# Side-chain swaps in a minibinder against a DUF4428 domain-containing protein

The target was a DUF4428 domain-containing protein from Eubacteriales.

Target sequence: MSRCVKCGKELNPIDVGLSKKLINRGATEFLCKACLAEKFAVTEALLDEKVRAFRAAGCVLFPPEDKE

Starting binder sequence: SHMLRKFFKKHGINLTPSQLFFLLDIAREVIRDLRKKKSKKEMIDILKDKIRKQLGMNLSKKQVEIVFDVGDQLSDKEMASIAADVRIALLNMR

This is the structural model for those sequences.
Amino acid sequence: MSRCVKCGKELNPIDVGLSKKLINRGATEFLCKACLAEKFAVTEALLDEKVRAFRAAGCVLFPPEDKE
Amino acid sequence: SHMLRKFFKKHGINLTPSQLFFLLDIAREVIRDLRKKKSKKEMIDILKDKIRKQLGMNLSKKQVEIVFDVGDQLSDKEMASIAADVRIALLNMR
């Protein structure tokens, strides 16, 4: 299980997807969403909106959530 | 940050705005944390590994030294300007 290189928080698939999309798909170490938001001086809400847009556009980094 | 991306491109380092920011952010972190503990050569080796892991880029030692030198010279104001460019790019990203 990967952890954020800045704060050590356990990463979920959204965190990893955002790091790959915003930085490089080839990265093997990542930042969590909160740390990404902090570095860019944006809100997590903005990043959540972008994730929804990327997912709707079919970006493979953000597959549809499987809620049962 | 357009001029910096052109500078790096001349040296074989092709960067998006986000990659430019993180490249220099990592370099500045290494320098800040290690300049009193490690030689420049040791810091360049550490920086090369971090760039590979966090940016997925396998740069030569010569390229990493260029990144190191730029990172060592940048002010907080210049870094903030680069971050602003990333914010604009993020808003336009599809």

Every structure and effect on binding described here was computed, not measured.

## Trial 1: Gly56 to Ala

Swapping Gly56 to Ala, in a binder loop, was predicted to improve binding. Glycine had only grazed the target loop at Asn24, Gly26 and Ala27, whereas alanine settled against Asn24 and Gly26. Its methyl group probably filled a small gap and may have stiffened the binder loop. This variant became the template, the design on which further swaps were made.

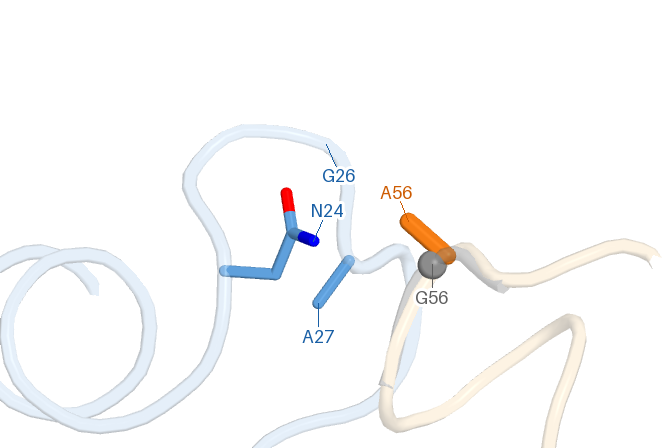
Gly56 to Ala beside target Asn24, Gly26 and Ala27, with the old residue gray, the new one orange and the target's residues blue. Here and below, any dashes link polar atoms that lie close in one sampled model; some don't hold up in repeat predictions, and the text doesn't count them.

## Trial 2: Gln19 to Arg and Phe21 to Gly

Changing Gln19 to Arg and Phe21 to Gly, both in binder helix 2, scored below the template. Arginine kept the hydrogen bond to the backbone of target Ile23, but glycine gave up the ring's contacts with target Lys39 and Phe40. Binder Phe22 also lost touch with target Leu36 and Phe40. Lost packing and a more flexible helix were plausible causes, although neither swap was tested alone.

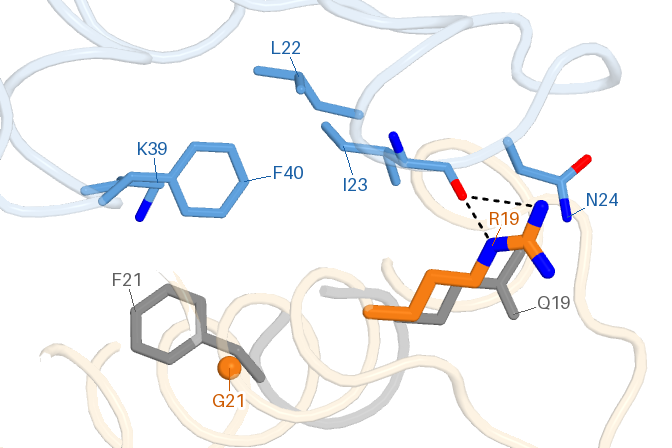
Gln19 to Arg and Phe21 to Gly, with target Leu22, Ile23, Asn24, Lys39 and Phe40.

## Trial 3: Lys53 to Phe

Lys53 to Phe, in binder helix 3, underperformed badly in silico. The lysine had lain against target Glu29, its backbone hydrogen-bonded to those of target Thr28 and Glu29. The variant could not be placed reliably on the target, so its contacts were unknown. A rigid aromatic ring may have fitted poorly beside this polar loop.

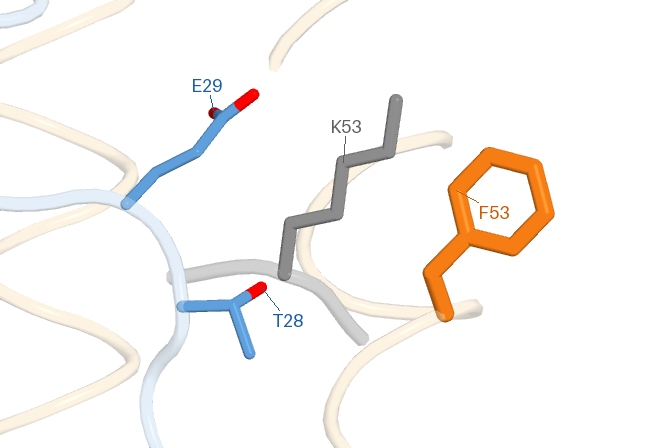
Lys53 to Phe near target Thr28 and Glu29, with the variant overlaid on the template's pose.

## Trial 4: Phe21 to Trp and Ala56 to Gly

With Phe21 to Trp in helix 2 and Ala56 to Gly in the loop, the binder came out far behind in the prediction. Tryptophan still met target Lys39 but no longer Phe40, and glycine surrendered the snug fit against target Asn24 and Gly26. The first trial suggested that losing the alanine cost something, while the tryptophan's share remained unknown.

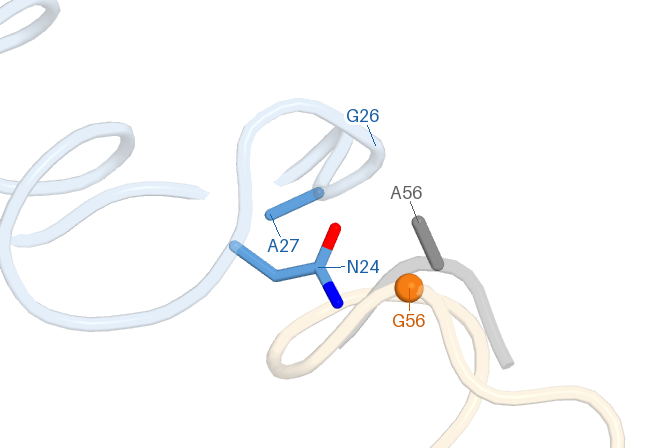
Ala56 to Gly beside target Asn24, Gly26 and Ala27.

## Trial 5: Arg87 to Leu and Met93 to Phe

Pairing Arg87 to Leu, in binder helix 5, with Met93 to Phe, in the tail beyond it, was predicted to impair binding greatly. Arginine had rested on target Phe40 and Val42 and hydrogen-bonded to the Phe40 backbone, while leucine hardly reached the target. Methionine had nestled among target Lys21, Leu22 and Phe54, with a backbone hydrogen bond to Lys50, while phenylalanine met only Ala53. Both sites may have needed a long, flexible side chain, but the two effects could not be separated.

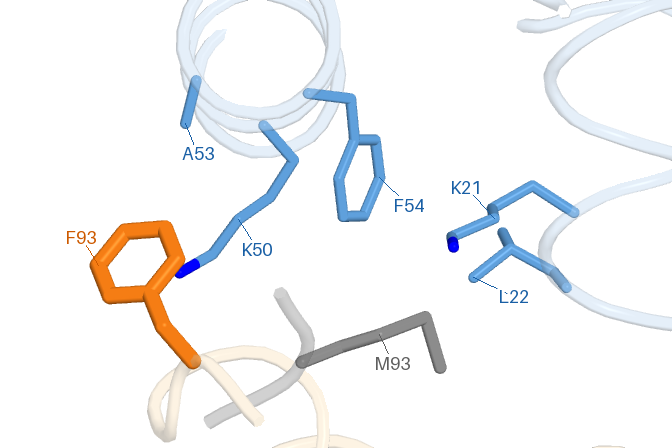
Met93 to Phe among target Lys21, Leu22, Lys50, Ala53 and Phe54.

## Trial 6: Val86 to Ala

Trimming Val86 to Ala, in binder helix 5, outperformed the template in silico. Valine had leaned on target Phe40, which alanine only brushed, but binder Leu90 gained contacts with target Leu22 and Phe40. The smaller residue may have let Leu90 seat better, outweighing the loss of a hydrogen bond from binder Ser18 to target Leu22 and of binder Phe21's contact with target Phe40. Ala86 joined Ala56 in the template.

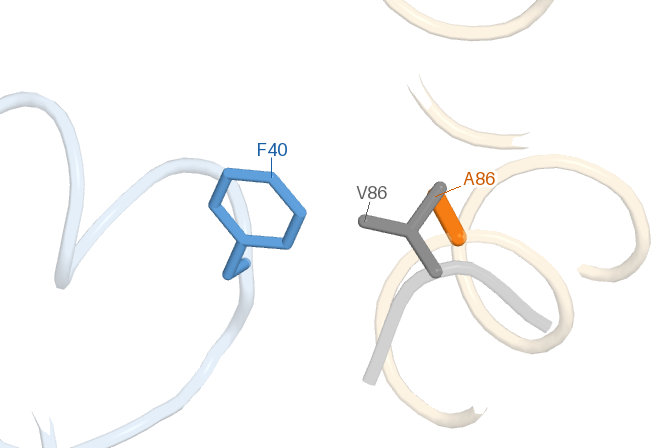
Val86 to Ala next to target Phe40.

## Trial 7: Ser18 to Asp and Lys53 to Ala

The combination of Ser18 to Asp, in binder helix 2, and Lys53 to Ala, in helix 3, scored below the template. Aspartate sat against target Phe40 as serine had, and alanine preserved the backbone hydrogen bonds to target Thr28 and Glu29. No lost contact explained the drop. One possibility was the cost of stripping water from a negative charge beside an aromatic ring.

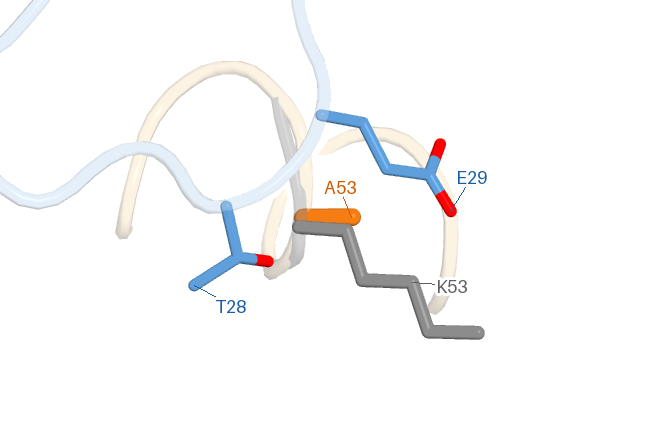
Lys53 to Ala beside target Thr28 and Glu29.

## Trial 8: Arg94 to Gln

Arg94 to Gln, at the binder's C terminus, left predicted binding about unchanged. A backbone hydrogen bond to target Lys21 gave way to glancing contact with target Lys21 and Phe54. Chain ends are often mobile, so that bond may have been worth little. The template stayed as it was.

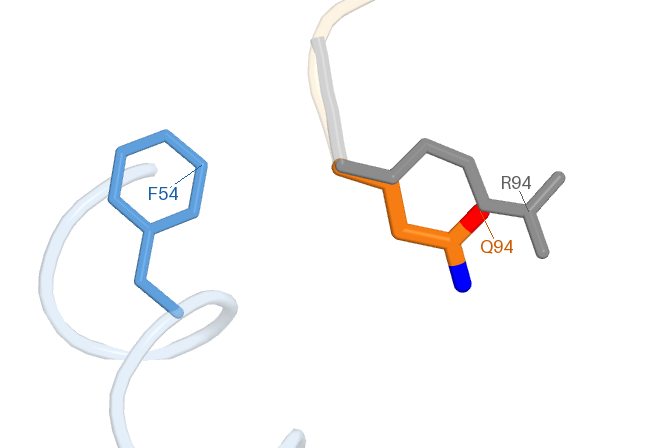
Arg94 to Gln near target Phe54.

## Trial 9: Ser18 to Ile and Arg94 to Gln

Ser18 to Ile, in binder helix 2, together with the terminal Arg94 to Gln, came out ahead in the prediction. Isoleucine took over serine's contact with target Phe40, and glutamine again only skimmed the target. Because Arg94 to Gln alone had made no clear difference, the gain likely came from Ile18, whose hydrocarbon side chain should suit a phenyl ring better than serine or aspartate. Both swaps entered the template.

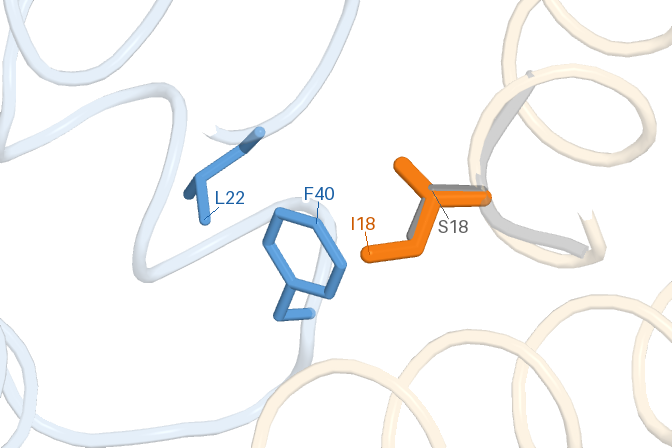
Ser18 to Ile with target Leu22 and Phe40.

## Trial 10: Lys53 to Arg

In binder helix 3, Lys53 to Arg scored about level with the template and was not kept. Arginine retained the salt bridge to target Glu29 and the backbone pairing with target Thr28 and Glu29. One long, flexible, positive side chain apparently served as well as the other.

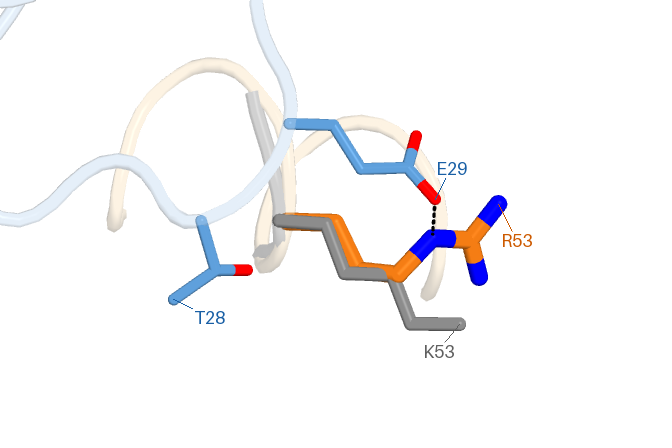
Lys53 to Arg beside target Thr28 and Glu29.

## Trial 11: Leu91 to Glu

Swapping Leu91 to Glu, in binder helix 5, was predicted to impair binding severely. Leucine had covered target Leu46 while its backbone hydrogen-bonded to target Lys50. Glutamate made no lasting contact, and the binder adopted a different pose, probably because a charged group was a poor match for this hydrophobic patch.

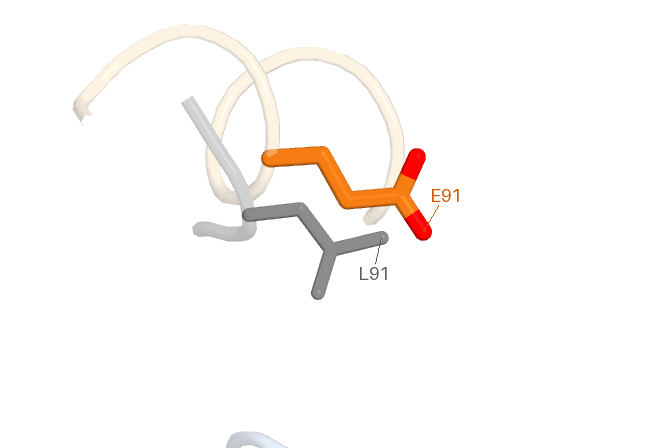
Leu91 to Glu, with the old binder overlaid on the new pose and no target residue near enough to draw.

## Trial 12: Leu55 to Pro

Leu55 to Pro, at the end of binder helix 3, scored far below the template. Leucine had touched target Ile23 and formed a backbone hydrogen bond to target Asn24, but the variant yielded no trustworthy arrangement of the complex. Proline restricts the backbone and lacks an amide hydrogen, so it may have distorted this segment as well as removing the leucine's packing.

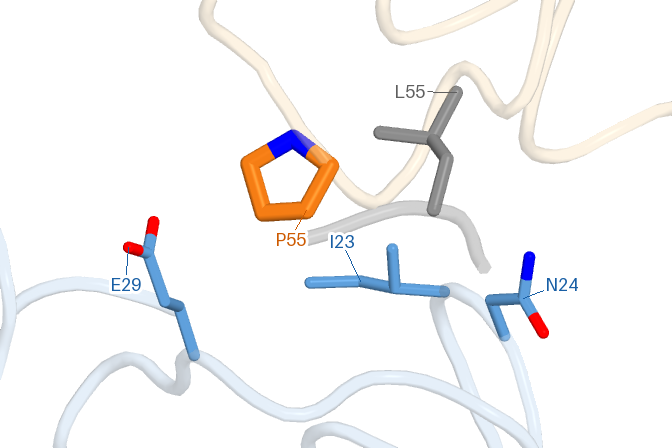
Leu55 to Pro with target Ile23, Asn24 and Glu29.

## Trial 13: Leu90 to Ser

Changing Leu90 to Ser, in binder helix 5, put the design far behind in the prediction. Leucine had sat among target Leu22, Phe40, Val42 and Leu47. In the altered pose that followed, serine touched target Phe40 and hydrogen-bonded to the Leu22 backbone. A small polar group apparently could not replace leucine's bulk in this hydrophobic cluster.

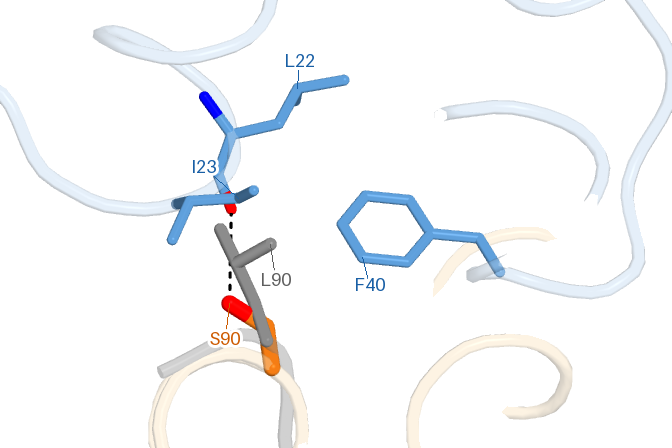
Leu90 to Ser with target Leu22, Ile23 and Phe40, the old binder overlaid on the new pose.

## Trial 14: Lys62 to Arg

Lys62 to Arg, in binder helix 4, performed much like the template in silico and was set aside. Neither residue engaged the target consistently, and the charge was conserved, which presumably left the interface undisturbed.

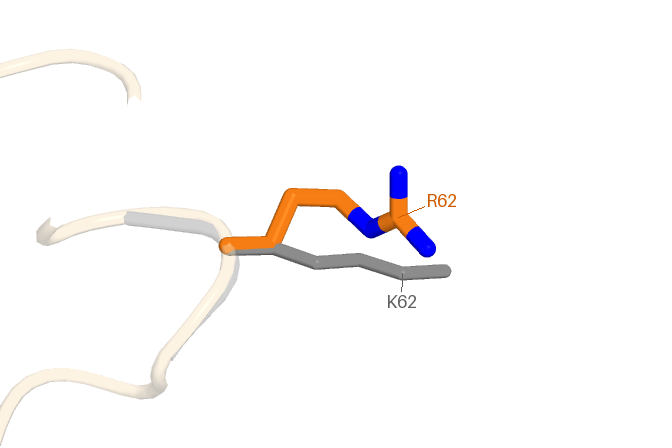
Lys62 to Arg, with no target residue close enough to draw.

## Trial 15: Lys53 to Ala

Made alone, Lys53 to Ala in binder helix 3 came out about even in the prediction and was not adopted. The salt bridge to target Glu29 disappeared, but the backbone hydrogen bonds to target Thr28 and Glu29 survived. The backbone therefore seemed to matter more than the charge. This also pointed to Asp18 as the liability in trial 7, although the template had since changed.

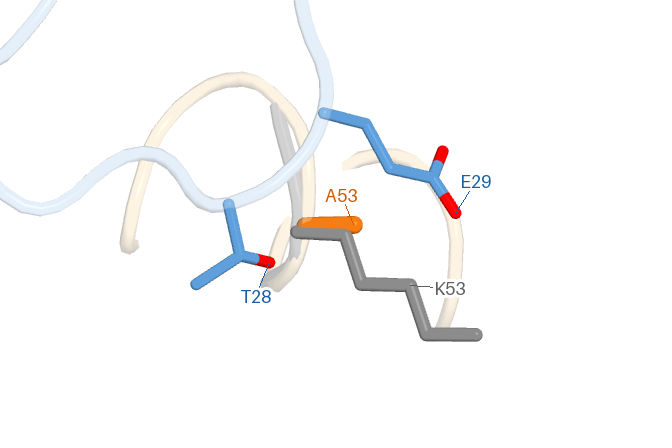
Lys53 to Ala with target Thr28 and Glu29.

## Trial 16: Gln54 to Ile

Gln54 to Ile, in binder helix 3, scored about the same as the template, which was retained. Both residues only skirted target Val5, Ile23, Ala27 and Glu29. The added hydrophobic surface probably lay too far from the target to be buried.

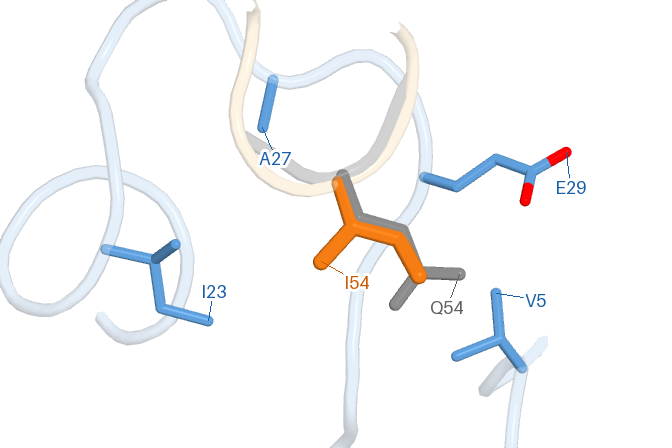
Gln54 to Ile near target Val5, Ile23, Ala27 and Glu29.

## The final design

The best design was the template from trial 9, carrying Ser18 to Ile, Gly56 to Ala, Val86 to Ala and Arg94 to Gln. It scored far above the starting binder, and its interface was predicted with confidence.

Final binder sequence: SHMLRKFFKKHGINLTPIQLFFLLDIAREVIRDLRKKKSKKEMIDILKDKIRKQLAMNLSKKQVEIVFDVGDQLSDKEMASIAADARIALLNMQ

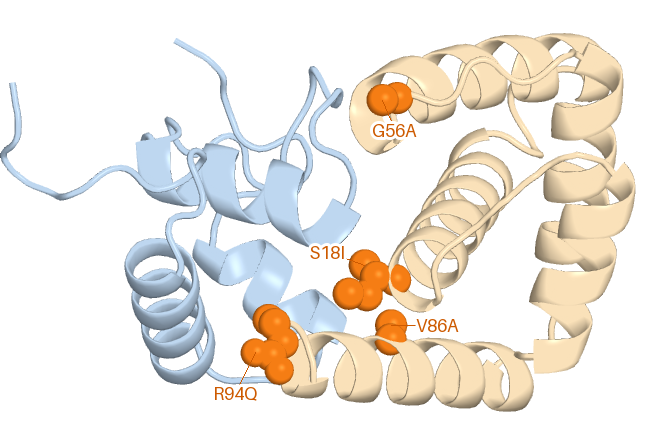
The whole final complex, with the target pale blue, the binder pale orange and the side chains that differ from the start as orange spheres.

## What this target wants from a binder

The predictions favored hydrophobic anchors in binder helix 5: Leu90 among target Leu22, Phe40, Val42 and Leu47, and Leu91 on target Leu46. Binder Arg87 and Met93 extended this surface, though they were only changed together. In binder helix 2, a nonpolar Ile18 appeared to suit target Phe40. Beside it, binder Phe21 lay on target Lys39, binder Phe22 spanned target Ile23, Leu31, Lys39 and Phe40, and binder Asp25 formed a salt bridge with that lysine. Phe22 and Asp25 were never varied.

The target loop from Asn24 to Glu29 was held largely by backbone hydrogen bonds from binder positions 53 and 55. Lysine, arginine and alanine all served at 53, and leucine was preferred to proline at 55. Small adjustments of size also counted, with alanine favored over glycine at binder position 56 and over valine at 86.

The predictions argued against small polar or charged replacements for the binder's leucines at 90 and 91, phenylalanine at 53 and proline at 55. Less certainly, since these swaps came in pairs, they disfavored aspartate at 18 and the replacements tried for Phe21, Arg87 and Met93.